Side-chain swaps in a helical minibinder against a bacterial OB-fold protein

The binder covers a patch of strands and adjoining loops on an OB-fold protein (nucleic acid binding, tRNA/helicase type) from Pseudomonadota. The patch is largely nonpolar, with some charged side chains, and the 86-residue binder meets it mainly through its first helix. All structures here are computed, and every statement about binding is a prediction from the modelled interface, not a measurement.

Target sequence: MRAGARGAALAFACAIALAGCDYLPFGYTSIKEITEAPARFKGKEIKLKGKAEGATSLLGFRAFLLRDDTGEIMVVTTGELPASGASVALKGTVKSAMIIGGSSVGLRVEETKRLR

Starting binder: SREMLAQLKVIFQQFVYIFFRDAPPDEELPEEERRERRRVIALLARMLRVYDRAAANGLSARDLREFFRIAEELSRRRRASVARHQ

Structure prediction before any mutation:
Amino acid sequence: MRAGARGAALAFACAIALAGCDYLPFGYTSIKEITEAPARFKGKEIKLKGKAEGATSLLGFRAFLLRDDTGEIMVVTTGELPASGASVALKGTVKSAMIIGGSSVGLRVEETKRLR
Amino acid sequence: SREMLAQLKVIFQQFVYIFFRDAPPDEELPEEERRERRRVIALLARMLRVYDRAAANGLSARDLREFFRIAEELSRRRRASVARHQ
């Protein structure tokens, strides 16, 4: 079965529409949802928003804390580091935590797209 | 300050990220590498305890010195690890 020009155009139109959905004002995950059950988000891309703090570029990569009204989480990025207190919205993937000294540490979002 | 505490927290988590983002299971490591991993984890646990005290009680100059002393040791161990694997 041959993929026609209509099939390619439909796939392209769907991709454009899905990219535009990133900017809709809903579909954000709360940070508490991530920190309470990080395994739920494995392999998934999510949207986050909040205020940035503690932006640092050390050891060859860039990171900051993102805080919403439910909690805080580390974001690792290759993009621009936000100013302290800046409003940030982004897409990213949730990555592993480990236990050190009885505390869960290393849970982070690896940013894939800055929305704001 | 609040921004300084946030920066210390990010620095701590950057070290966790650096050492563990692609870490194989313990079973796949030679014994020497497992011992090194345990030393790194112990340093990270100490760094976290310094942070927790500072967050609870206010950040002191002693806390900053101890935090960055541990950070320097972790940096040294990371550089040595990278050099061994080139």

Each step makes one or more swaps in the incumbent, the best binder so far, and is compared with it.

Step 1 is Y17K. Binder Y17, in helix 1, lies against target F61 and R108. All told, the variant is predicted to bind far more weakly. It has no reliable modelled placement on the target. Lysine probably fails to replace the ring's flat surface, and it would bring a positive charge toward target R108.

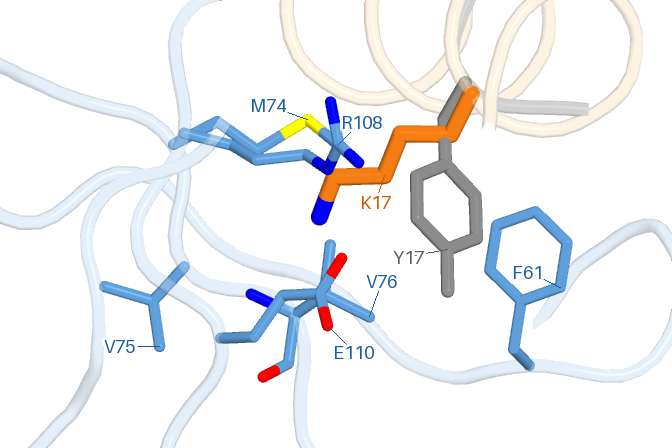
Y17K, laid onto the earlier design's pose near target F61 and R108, with the old side chain gray, the new one orange and target residues blue. Each close-up shows one of several predicted models, with close polar atoms joined by dashes; only those that persist from model to model count as bonds in the text.

Step 2 is R2K+Q13S+Y17F, all in helix 1. Binder R2 forms a salt bridge with target E53, close to the like charge of target R67; Q13 touches target M74, and Y17 target F61 and R108. Predicted binding shows a loss relative to the incumbent. K2 makes no lasting contact, S13 still meets M74, and F17 keeps its partners and adds target V76. Binder R78 also reaches target L59. The lost salt bridge may matter, but no swap is isolated.

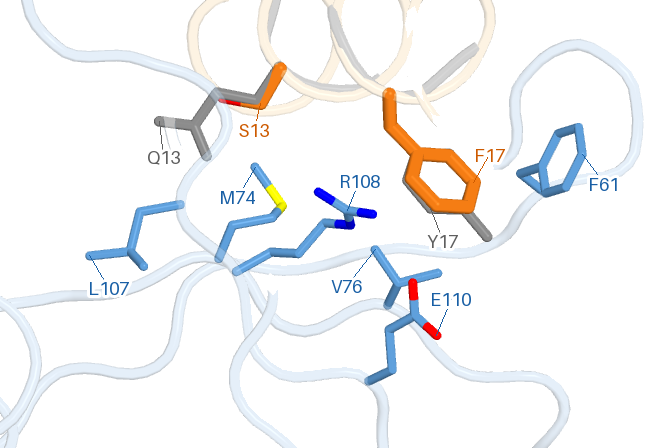
Y17F and Q13S near target F61, M74, V76 and R108.

Step 3 is A6W. Binder A6, in helix 1, rests against target E53. The expectation is that A6W greatly weakens binding. The model finds no dependable bound arrangement, plausibly because an indole cannot fit where a methyl group sits close to the target.

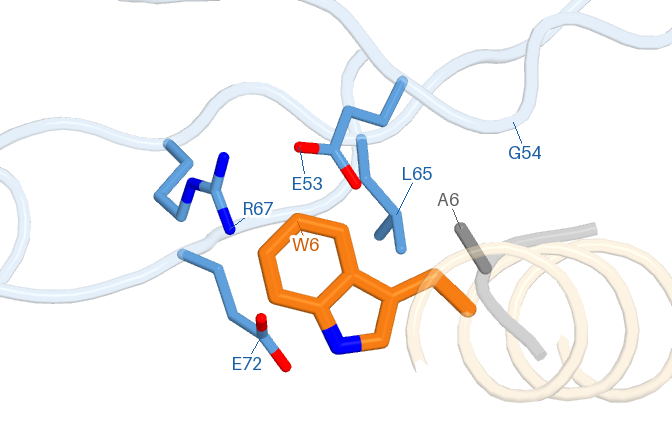
A6W near target E53, L65 and R67.

Step 4 is E3D. Binder E3, near the start of helix 1, hydrogen-bonds to target S84 and the backbone of target G54. For predicted binding, E3D is a probable impairment. D3 keeps both bonds, so the contacts do not explain the loss, though a shorter side chain might make them with poorer geometry.

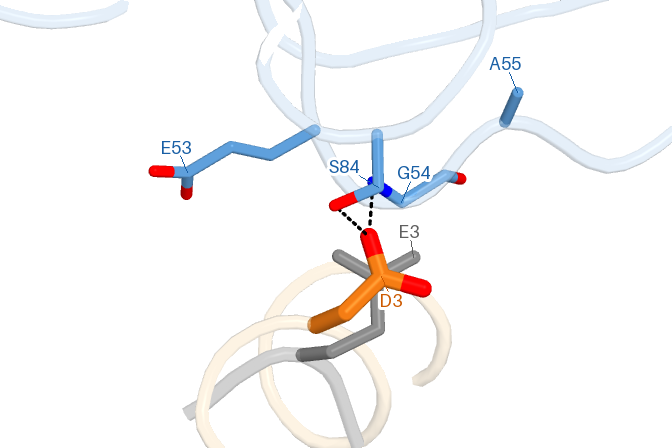
E3D near target G54 and S84.

Step 5 is K9L. Binder K9, in helix 1, lies along target L65 and E72 and forms a salt bridge with the latter. With K9L introduced, predicted affinity holds about steady. L9 keeps only L65, while binder I11 and V16 gain target T56 and I100, respectively. The salt bridge seems dispensable, or is offset by nonpolar contact. The starting binder remains the incumbent.

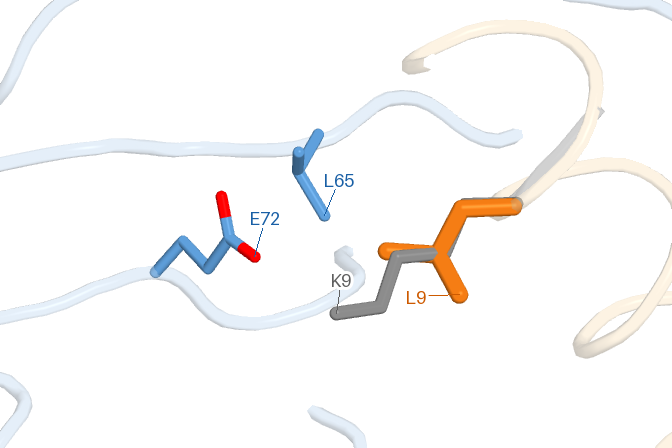
K9L near target L65 and E72.

Step 6 is M4L. Binder M4 is in helix 1 but has no persistent contact with the target. All told, the variant is predicted to bind more strongly, and it becomes the incumbent. L4 also stays off the target, while binder I11, V16 and R78 gain target T56, I100 and L59, respectively. Each of these contacts appeared earlier without a benefit, so the cause is unclear; leucine may help the helix settle.

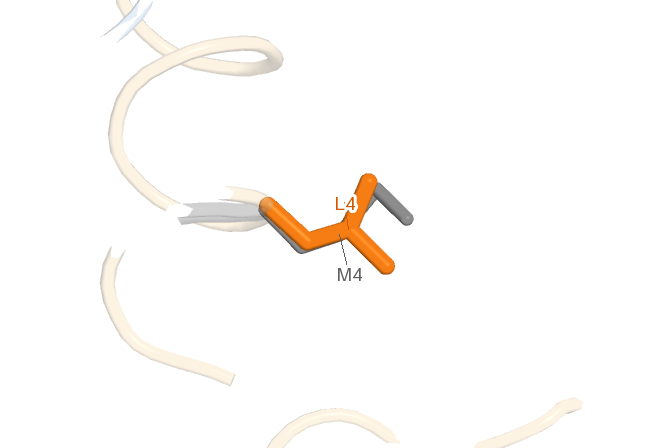
M4L, with no target residue close enough to be drawn.

Step 7 is R78Y. Binder R78, in helix 3, touches L59 in a target loop. The computed result is a gain in binding over the incumbent, and the swap is kept alongside M4L. Y78 holds the same partner, and binder S75 now joins it there. An aromatic ring probably covers the leucine better than a flexible, charged arginine does.

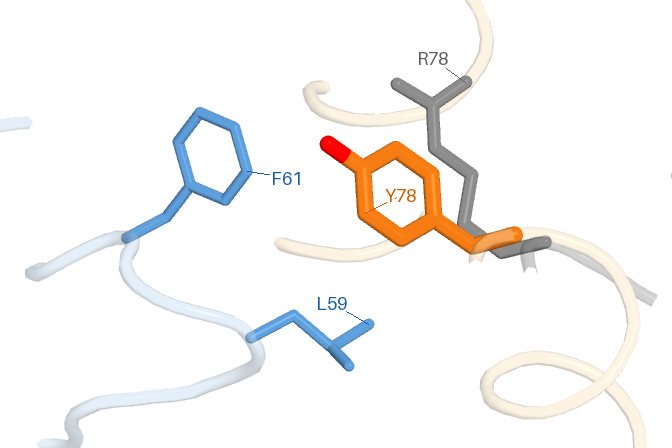
R78Y near target L59 and F61.

Step 8 is E3T, replacing the binder glutamate that hydrogen-bonds to target G54 and S84. The prediction is that E3T weakens binding. T3 loses both bonds and only grazes S84. Threonine is probably too short to span the gap, and its branching is less suited to a helix.

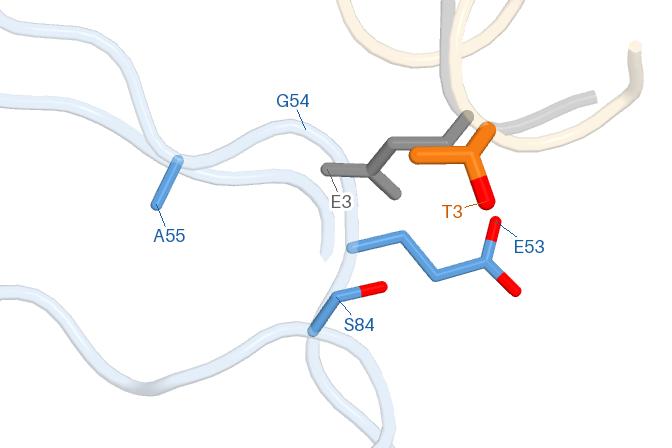
E3T near target G54 and S84.

Step 9 is V10N. Binder V10, in helix 1, nestles among target G54, A63, F64 and L65. For predicted binding, V10N is a probable severe impairment. N10 stays against A63, F64 and L65 and forms hydrogen bonds to target T56 and the backbones of G54 and A63. These bonds apparently cannot repay the cost of stripping water from an amide in a largely nonpolar site.

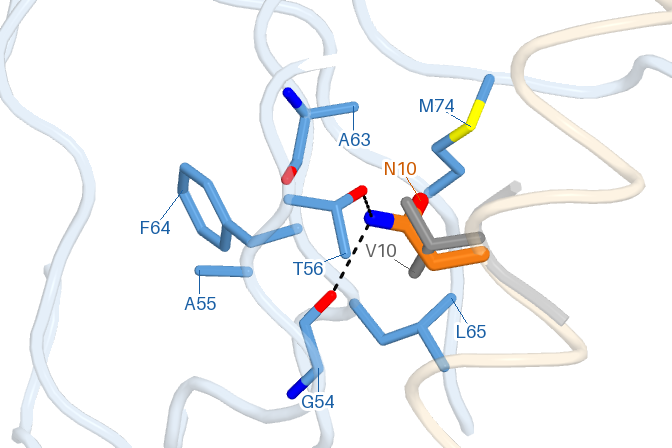
V10N among target G54, T56, A63, F64 and L65.

Step 10 is E3N, again at the binder residue bonded to target G54 and S84. With E3N introduced, predicted affinity falls. N3 retains both hydrogen bonds, as aspartate did, and the contacts again leave the loss unexplained. The two share a short reach but differ in charge, which suggests that length matters.

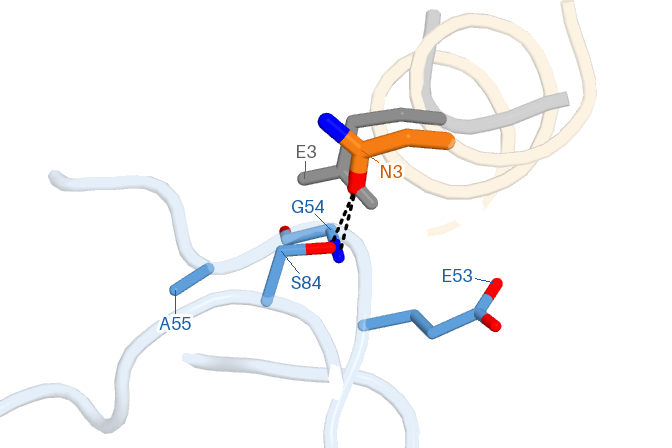
E3N near target G54 and S84.

Step 11 is Q13W. Binder Q13 touches target M74. All told, the variant is predicted to bind more weakly. W13 spreads across target M74, V76, G106 and R108, and binder E3 settles against target S84, but L44 in binder helix 2 loses target I100. The bulky ring may prop the binder away from that part of the surface.

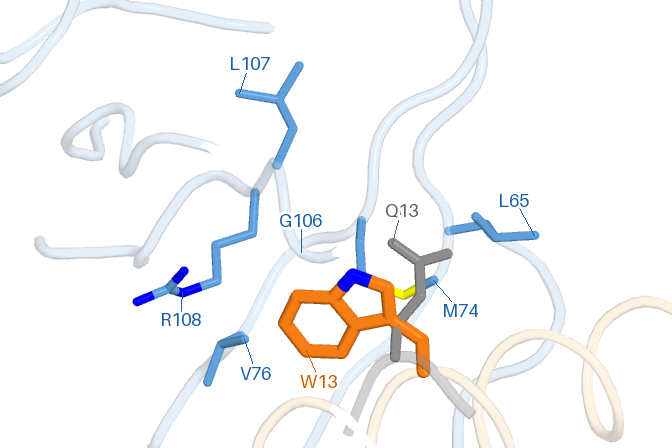
Q13W near target M74, V76, G106 and R108.

Step 12 is Q7R+Q14L+D52R. In helix 1, binder Q7 touches target G54, while Q14 hydrogen-bonds to the backbones of target T56 and F61 and lies against target L58 and A63. Binder D52, in helix 2, has no regular partner on the target. Predicted binding shows a gain over the incumbent, and all three swaps are carried forward. R7 keeps G54, L14 fits among T56, L58, F61 and A63, and R52 hydrogen-bonds to target S103. Target T56 also trades binder I11 for V10. Leucine plausibly suits this nonpolar hollow better than an amide, but the new bond at 52 or the added positive charge could also contribute, and the credit cannot be divided.

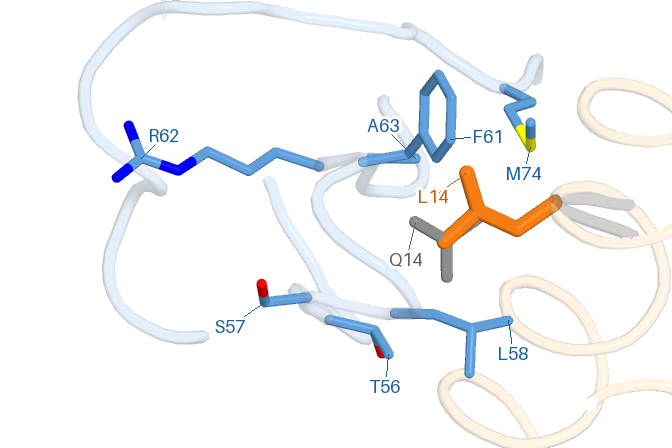
Q14L among target T56, L58, F61 and A63.

Step 13 is E3Q. In the new incumbent, binder E3 still bonds to target G54 and S84. The expectation is that E3Q leaves binding about unchanged, so it is not adopted. Q3 merely brushes S84. Binder R2 loses its salt bridge to target E53, A6 leaves E53 and R7 leaves target G54, while binder R79 gains target L59. Parity despite these losses is hard to explain from the contacts. Glutamine does share glutamate's length, although the shorter residues were tried in earlier incumbents.

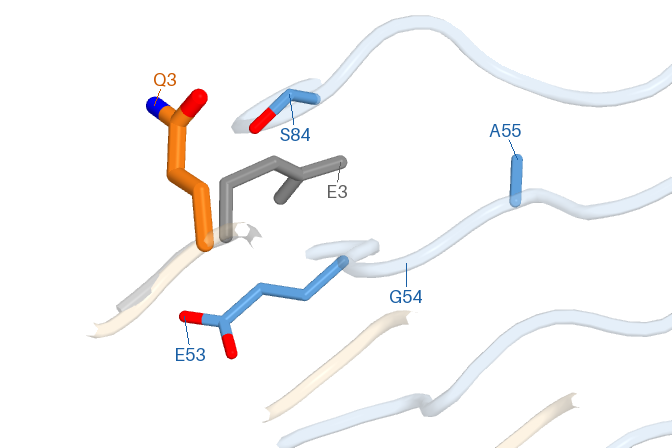
E3Q near target E53, G54 and S84.

Step 14 is F15L. Binder F15, in helix 1, now leans on target L58. For predicted binding, F15L is probably a wash, and the incumbent stands. L15 keeps L58 and binder R79 gains target L59, while binder L14 loses target T56 and binder I18 loses L58. Nonpolar contact seems sufficient here, with or without a ring.

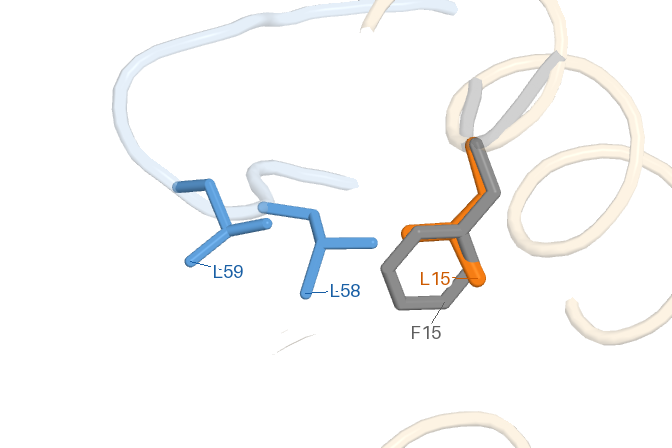
F15L near target L58 and L59.

Step 15 is Q13N+R38A+S81R. Binder Q13 touches target M74, whereas R38 in helix 2 and S81 in helix 3 make no sustained contact. With these swaps introduced, predicted affinity stays about level, and they are not kept. N13 still meets M74, and A38 and R81 remain clear of the target. The shorter amide appears tolerated, though offsetting effects cannot be excluded.

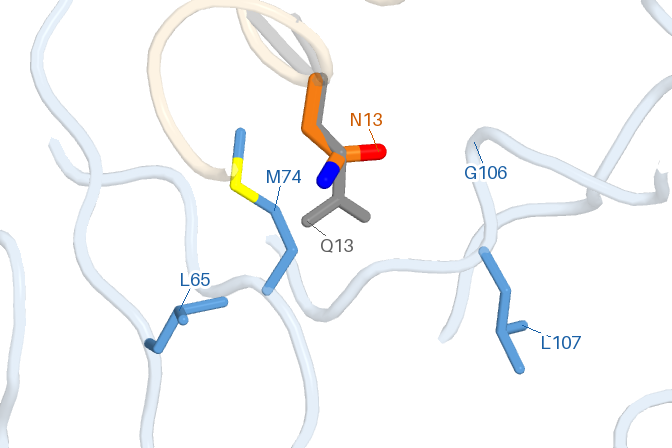
Q13N near target L65 and M74.

Step 16 is A6G+L14Y+F20L, all in helix 1. Binder A6 touches target E53, L14 sits among target T56, L58, F61 and A63, and F20 meets target M98. All told, the variant is predicted to bind far more weakly. G6 only skims target G54 and L65, Y14 keeps just L58 and F61, and L20 meets M98 and target I100. Binder R2 settles against E53, but binder V10, F15 and V16 lose G54, L58 and I100, respectively. Tyrosine may be too large for the hollow and glycine may loosen the helix, but the swaps are not tested separately.

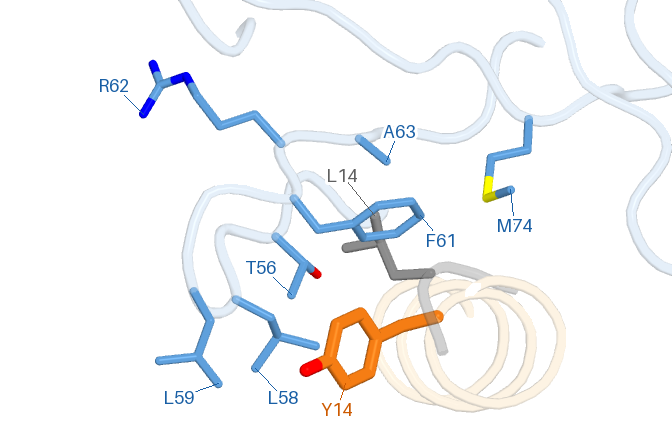
L14Y near target T56, L58, F61 and A63.

The best design is the incumbent from step 12, M4L+Q7R+Q14L+D52R+R78Y. It is predicted to bind far better than the starting binder, and its interface is modelled with confidence.

Final binder: SRELLARLKVIFQLFVYIFFRDAPPDEELPEEERRERRRVIALLARMLRVYRRAAANGLSARDLREFFRIAEELSRRYRASVARHQ

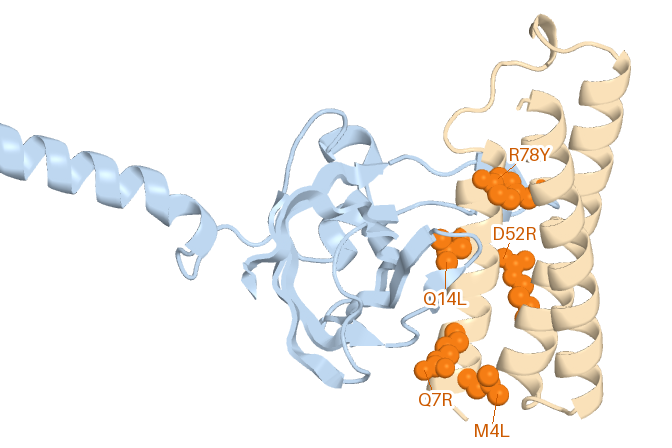
The final complex, with the target pale blue, the binder pale orange and side chains that differ from the start as orange spheres.

The predictions favor a binder whose first helix lays well-fitting nonpolar side chains across the target's strands. They point to a small residue such as alanine at binder position 6, valine at 10 against target A63 to L65, and a ring at 17 against target F61 and R108. Leucine at 14 and arginines at 7 and 52 are favored as a set. Binder V16, F20 and L44 cover the target's M98 and I100 region, though none is tested alone. Tyrosine at 78 is favored over arginine against target L59, and leucine at 4 helps without touching the target.

The predictions allow glutamate or glutamine at binder position 3, lysine or leucine at 9, phenylalanine or leucine at 15, and a modest amide at 13. They disfavor tryptophan at 6 or 13, asparagine at 10, lysine at 17 and the shorter polar residues tried at 3. On this surface, extra contacts or hydrogen bonds appear to help only when the side chain also suits the size and polarity of its site.